# Reading a minibinder's interface with ribosomal protein mL53

The starting design is a 69-residue minibinder that meets its target, large ribosomal subunit protein mL53 from Onygenales, in two main places. Its N-terminal loop lies along the target, held by backbone hydrogen bonds, while its fourth helix covers a largely hydrophobic patch. Every structure and change in binding described here comes from computation, with nothing tested at the bench.

Target sequence: MSIPLHTITSLRTTFSPFSPFSKSCRLFISLLQNPSTANPASPTHINIDITQLPRGSKQLPEMTVGFKGGKELRLEVGRLRMGFKDVVEEVGRIGRLLAKEESLKGDGQRGNTGSS

Starting binder sequence: SINVALIFAPEQLEEMHRLYREKGSPEEMPDILIEMGLMDASDLEDPMIRETHQRIAPSLVAVFERLDQ

Folding the sequences together gives this model.
């Protein structure tokens, strides 16, 4: 199960680094970081905006993933008790749908089925 | 490399650094994370989670060794 990272443009997340509910956030942020996604000049750059909550905060972690085309996916990882693999699966599902739509638009818009 | 300041609080990084100095070995970084409750030993059994931790631990070591030089 993989995420087509090129379909992701941003991550906004709020979590407490001290909370056990935030492990999936920590792991997901780490998954999105590589030399290509960290480089603002790269076409695959992912803008990561993190709000760390103080120790003792009762606010549950959440994240919002932004995709190409402006679509957003909000994940209430604390409320839904989403582990790392749950997050990867849900983000991957959306990313793969968008990557397929990109491929189909290229083929469909230049299709020649009207030719005999 | 991973920007560890995004995913850990400064207090956690300071404690990790202190424990790192005491143990003196990069190979013990996962044990430090487990001791602090930031990683579960069972995480190493899942290939996807293990792979991500294998990037986090060296990034922490790199930061601490740079600070110590």
């Amino acid at each position: 199960m993989s995420i087509p990272l090129h379909t992701i443009t941003s991550l906004r997340t709020t979590f407490s680094p001290f909370s056990p509910f935030s492990k999936s956030c920590r792991l997901f942020i780490s998954l999105l970081q590589n030399p290509s996604t960290a480089n603002p000049a790269s076409p695959t750059h992912i803008n990561i905006d993190i709000t760390q909550l103080p120790r003792g905060s009762k606010q549950l972690p959440e994240m919002t993933v932004g995709f190409k085309g402006g679509k957003e996916l909000r994940l209430e990882v604390g409320r839904l008790r989403m582990g790392f693999k749950d997050v990867v699966e849900e983000v991957g599902r959306i990313g793969r749908l968008l990557a397929k739509e990109e491929s189909l638009k290229g083929d469909g818009q230049r299709g020649n089925t009207g030719s005999s | 490399s991973i920007n560890v300041a995004l995913i850990f609080a400064p207090e956690q990084l300071e404690e990790m650094h202190r424990l790192y100095r005491e143990k003196g070995s990069p190979e013990e970084m996962p044990d430090i994370l487990i001791e602090m409750g930031l990683m579960d030993a069972s995480d190493l059994e899942d290939p996807m989670i293990r792979e991500t931790h294998q990037r986090i631990a060296p990034s922490l070591v790199a930061v601490f060794e740079r600070l110590d030089q």

Each round makes one or more swaps in the parent, the best design so far. Swaps always refer to binder residues.

## Round 1

Q: In the binder's loop, I7 rests against target R26 and I29, with a backbone hydrogen bond to R26, and A9 touches target P17 and F18. What does I7V + A9N do?

A: Predicted binding is much weaker. V7 keeps only its packing on R26, N9 touches only P17, and three backbone bonds to target Q52 disappear. The loop seems to slip, though either swap could be responsible.

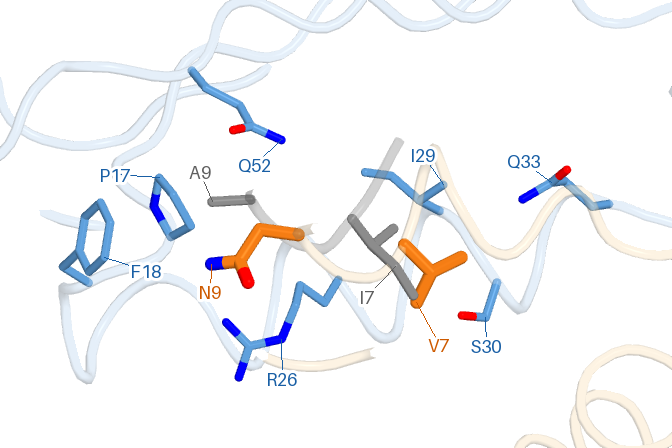
I7V + A9N near target P17, F18, R26 and I29, with old side chains gray, new ones orange and target residues blue. The close-ups each come from a single predicted structure, whose polar contacts are dashed; only those that persist from model to model count as bonds in the text.

## Round 2

Q: Binder L38, in a loop, only grazes target P17, K23 and R26. How does I7L + L38F, which also revisits the I7 contact, compare?

A: The calculation rates it about equal, so the parent stays. L7 preserves the contacts of isoleucine, F38 leans on R26, and binder E11 gains a salt bridge to target R55. The added contacts bring no evident net benefit.

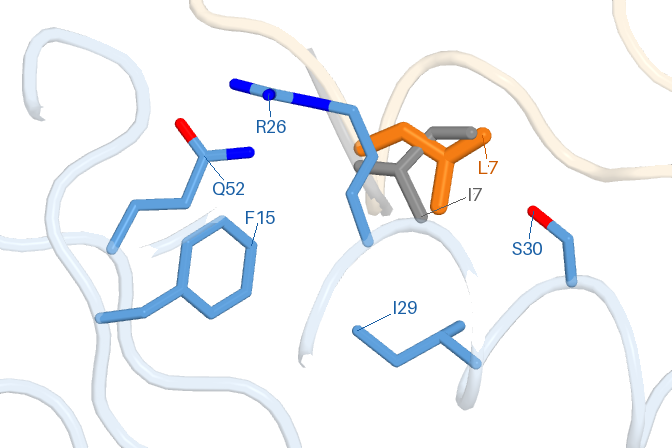
I7L beside target R26 and I29.

## Round 3

Q: Binder A5 makes a backbone bond to target Q52, and H53 in helix 4 sits against target L27. What follows from A5S + H53F?

A: The modelled interaction gets stronger, and both swaps enter the parent. S5 keeps the backbone bond, while F53 reaches target K23 as well as L27. Binder I2 and I49 gain contacts with target Q33 and L27, respectively. A phenyl ring plausibly suits leucine and the hydrocarbon stem of lysine, but neither swap is tested alone.

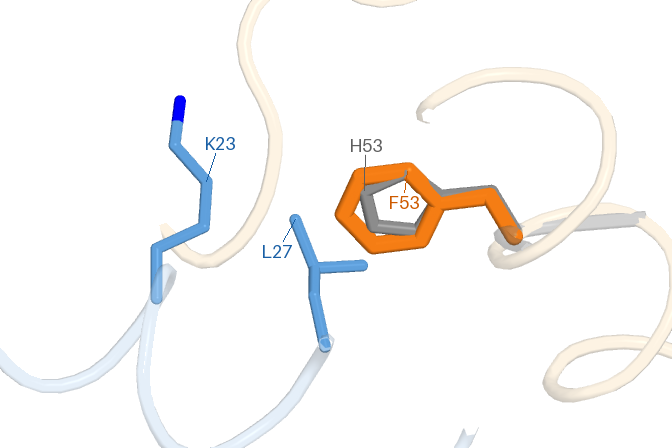
H53F with target K23 and L27.

## Round 4

Q: From helix 4, binder R55 hydrogen-bonds to the backbone of target S30 and Q33. What happens with R55Y?

A: The swap is strongly disfavored by the calculation. Y55 finds no lasting contact, and binder F53 loses target L27. Tyrosine probably cannot reproduce the way arginine offers several donors to backbone carbonyls.

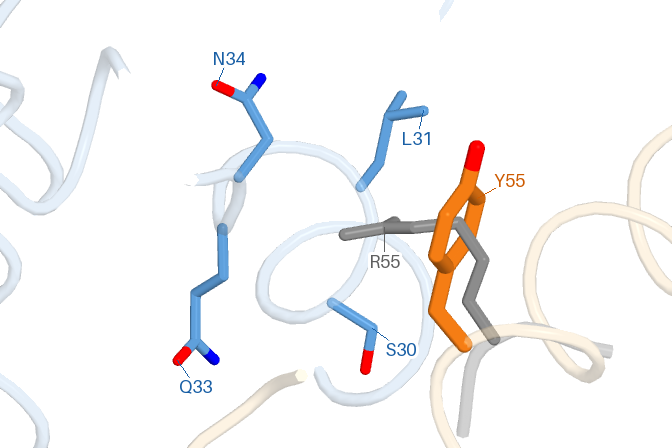
R55Y near target S30 and Q33.

## Round 5

Q: Binder I7 still lies against target R26 and I29. How does the longer, unbranched side chain of I7M fare?

A: Predicted binding becomes far weaker. M7 retains those contacts and binder Q12 gains a bond to R26, but binder I2 leaves target S30 and S5 loses its bond to target Q52. Methionine may fit locally while shifting the rest of the loop.

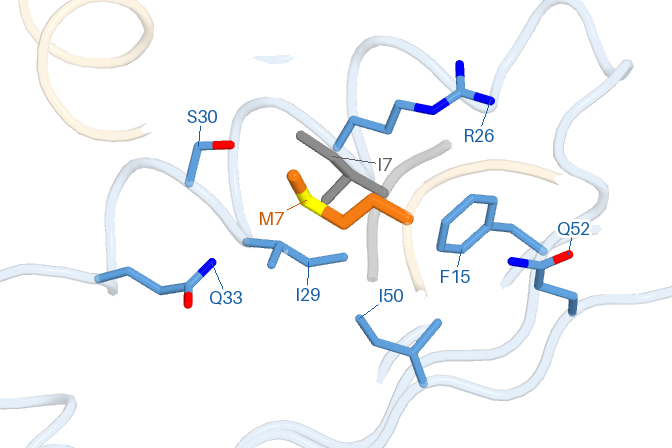
I7M among target R26, I29, S30 and Q52.

## Round 6

Q: Binder Q12, in helix 1, touches target P17 and F18 and hydrogen-bonds to the P17 backbone. What is the effect of Q12F?

A: The modelled interaction weakens sharply. F12 touches both residues, but its ring cannot supply that hydrogen bond. Backbone bonds from binder I7 to target R26 and binder F8 to target Q52 also vanish, suggesting that glutamine helps anchor the loop.

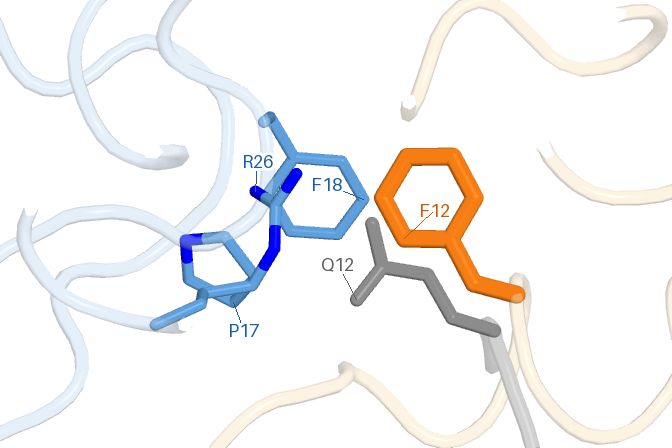
Q12F beside target P17, F18 and R26.

## Round 7

Q: Near the binder's N-terminus, I2 lies on target S30 and Q33. Where does I2M lead?

A: To much weaker predicted binding. M2 contacts target I29 and S30, while binder N3 loses its bond to Q33 and I49 leaves target L27. New contacts from binder Q12 and T52 do not compensate. Branched isoleucine may hold this end of the loop in better register.

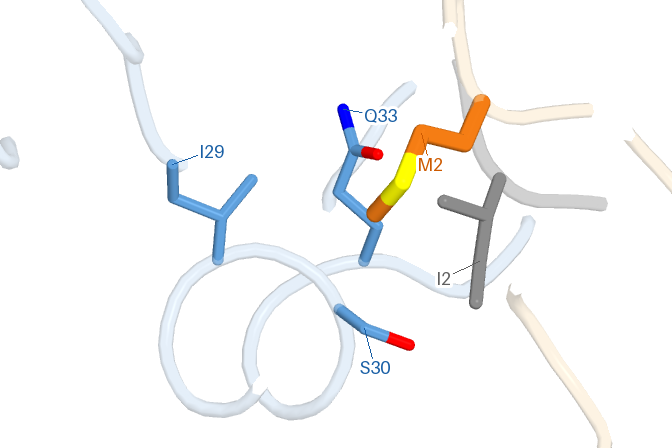
I2M with target I29, S30 and Q33.

## Round 8

Q: Binder R55 bonds to the target backbone, and its neighbor I56 rests on target S30. What about R55W + I56V?

A: The calculation heavily disfavors the pair. W55 has no stable partner and V56 only brushes S30, although binder T52 now touches it. Losing arginine's bonds is a likely cause, as in round 4, but the smaller valine may contribute.

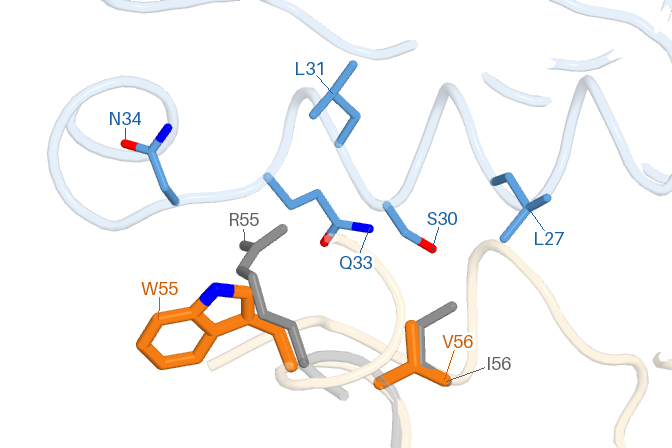
R55W + I56V near target L27, S30 and Q33.

## Round 9

Q: Binder F8 touches target R26 and makes a backbone bond to Q52, while binder F53 covers target K23 and L27. What comes of F8K + F53W?

A: Predicted binding is far weaker, and the binder can no longer be placed reliably. Lysine near R26 might be repelled, or tryptophan might be too bulky, but there are no dependable contacts to decide the matter.

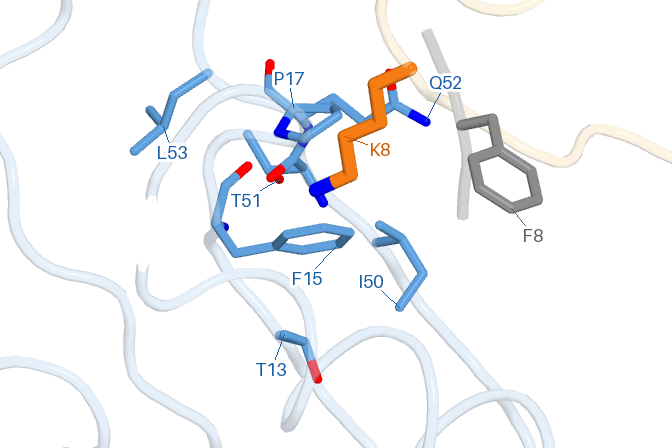
F8K, laid onto the parent's pose, near target F15, P17 and Q52.

## Round 10

Q: Binder P30 sits in helix 2 and makes no consistent contact with the target. What does P30L change?

A: Predicted binding is stronger, and the swap is carried forward. L30 has no steady contact either, so the interface does not explain the gain. Leucine generally suits helices better than proline and may stabilize the binder's fold.

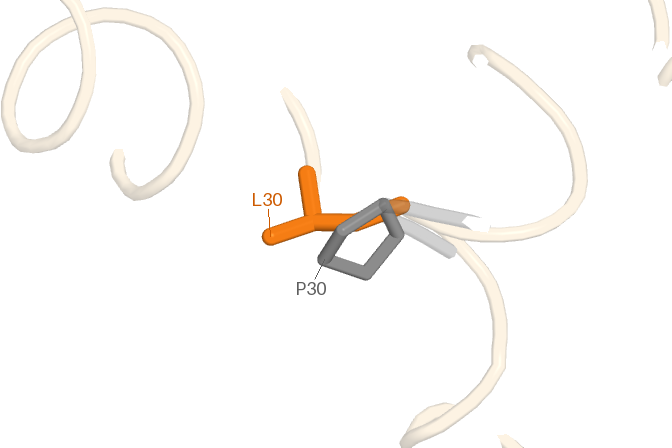
P30L, with no target residue close enough to be drawn.

## Round 11

Q: The binder's first residue, S1, also lacks a regular target partner. How does S1V turn out?

A: The modelled interaction gets weaker. V1 just skims target Q33, which hardly explains the result. An exposed chain end may simply suit a polar residue better.

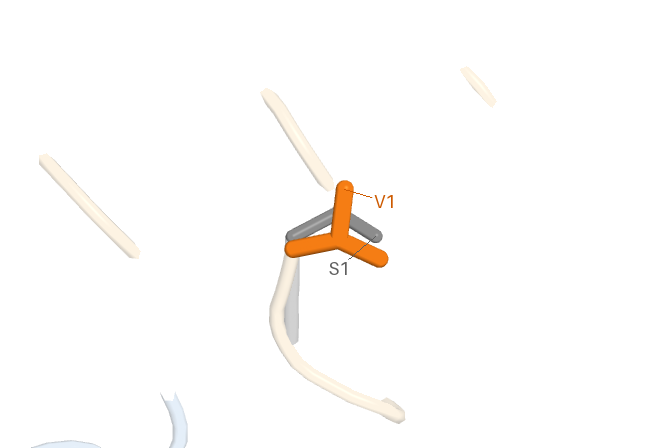
S1V, with no target residue within drawing range.

## Round 12

Q: Binder N3 holds target Q33 through a backbone hydrogen bond. What does the calculation make of N3L?

A: It disfavors the swap by a wide margin. L3 lies against Q33 without the bond, binder I2 loses Q33, and S5 loses its bond to target Q52. Even a backbone bond can apparently depend on how the side chain shapes the loop.

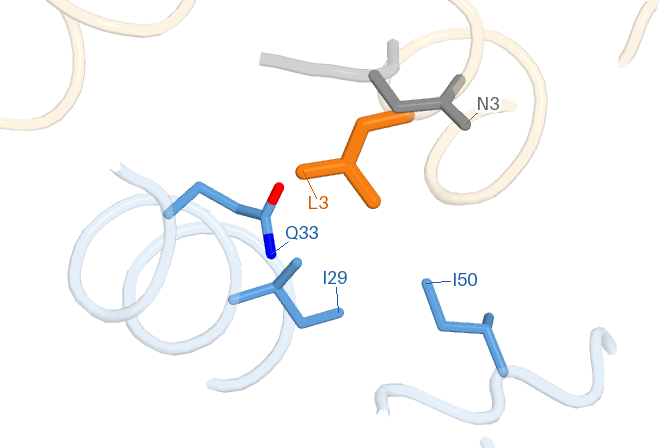
N3L near target I29, Q33 and I50.

## Round 13

Q: Binder M48 in helix 4 contacts target F84 and V88, and binder I7 contacts target R26 and I29. What if both become aromatic, in I7F + M48F?

A: Much weaker binding is predicted. F7 adds target I50, and F48 adds target M1, L31 and K85. However, binder N3 and S5 lose their backbone bonds, and T52 replaces I49 against target F84. One or both rings may gain contact by displacing their neighbors.

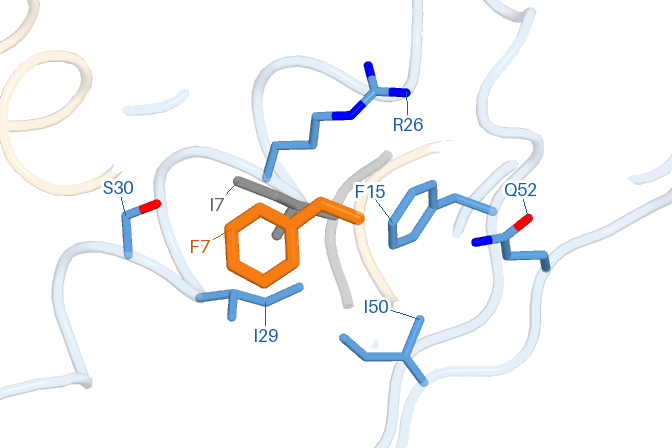
I7F among target R26, I29 and I50.

## Round 14

Q: Binder I56 offers target S30 a nonpolar surface. What does a charge do here, in I56K?

A: The modelled interaction becomes much weaker. K56 keeps S30 and hydrogen-bonds to target Q33, and binder M48 and T52 gain contacts. Yet binder I2 loses S30, and N3 and S5 lose their backbone bonds. Lysine may compete with the loop for Q33.

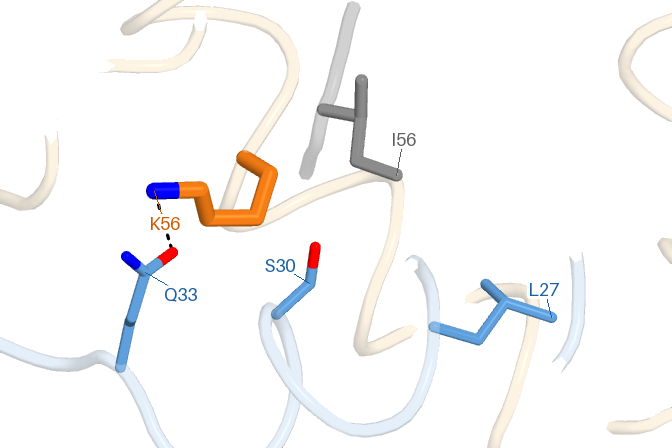
I56K beside target L27, S30 and Q33.

## Round 15

Q: Binder Q12 bonds to the backbone of target P17. How does the similarly shaped but acidic Q12E perform?

A: Predicted binding weakens. E12 keeps the packing, bonds to the target F18 backbone instead, and forms a salt bridge with target R26. Meanwhile, binder S5, L6 and F8 all lose their bonds to target Q52. The new pairing may pull the loop out of line.

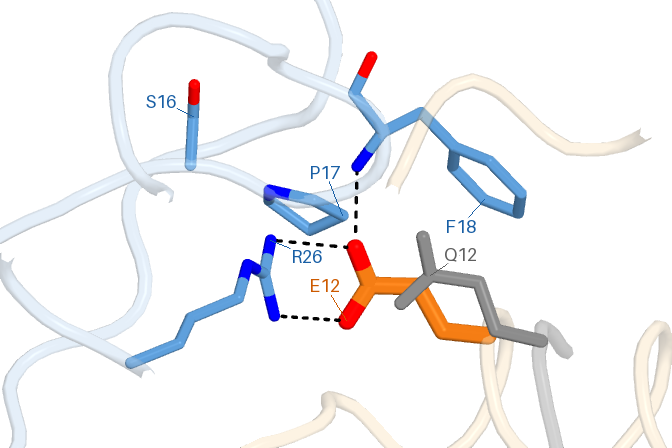
Q12E with target P17, F18 and R26.

## Round 16

Q: Binder L6 touches target I50 and makes a backbone bond to Q52, while D40, in a later binder loop, pairs with target K23. What results from L6I + D40L?

A: The pair is strongly disfavored by the calculation, which finds no trustworthy placement. Leucine cannot form the salt bridge, and isoleucine's branching might disturb the loop, but their effects cannot be separated.

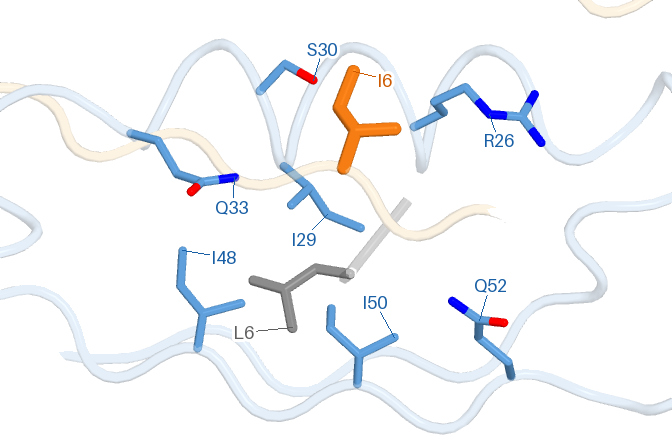
L6I, laid onto the parent's pose, near target I29, I50 and Q52.

## Round 17

Q: Binder D43, in helix 3, also forms a salt bridge with target K23, and binder I7 sits on target R26 and I29. What does I7W + D43E give?

A: Far weaker predicted binding, with the binder's position left uncertain. Tryptophan may crowd the loop, and the longer glutamate may misplace its charge, though both explanations are conjecture.

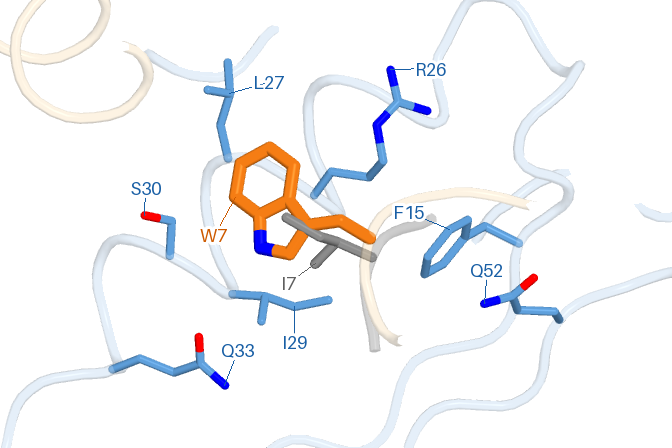
I7W near target R26, I29 and S30.

## What this target wants

The best design carries A5S + H53F + P30L. Its predicted binding is far stronger than that of the start, and its interface is modelled with confidence.

Final sequence: SINVSLIFAPEQLEEMHRLYREKGSPEEMLDILIEMGLMDASDLEDPMIRETFQRIAPSLVAVFERLDQ

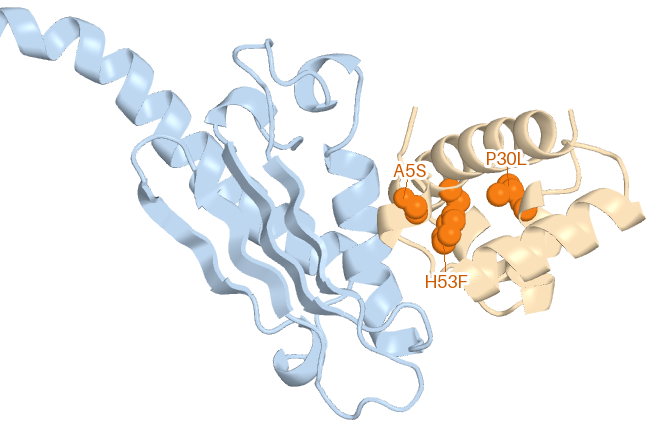
The final complex, with the target pale blue, the binder pale orange and side chains that differ from the start as orange spheres.

The predictions favor an N-terminal loop that keeps its backbone bonds: binder N3 to target Q33, I7 to target R26, and S5, L6 and F8 to target Q52. They prefer isoleucine at binder position 2, isoleucine or perhaps leucine at 7, and glutamine at 12, beside target P17 and F18.

In helix 4, the favored design sets nonpolar M48, I49 and F53 against the patch formed by target L27, F84 and V88. Binder R55 bonds to the target backbone, and I56 covers target S30. Acidic side chains complete the interface, with binder D40 and D43 meeting target K23 and binder E11 meeting target R55.

The calculation disfavors aromatic replacements for the hydrogen-bond donors at binder positions 12 and 55, along with variants that gain packing or a salt bridge while giving up the loop's backbone bonds.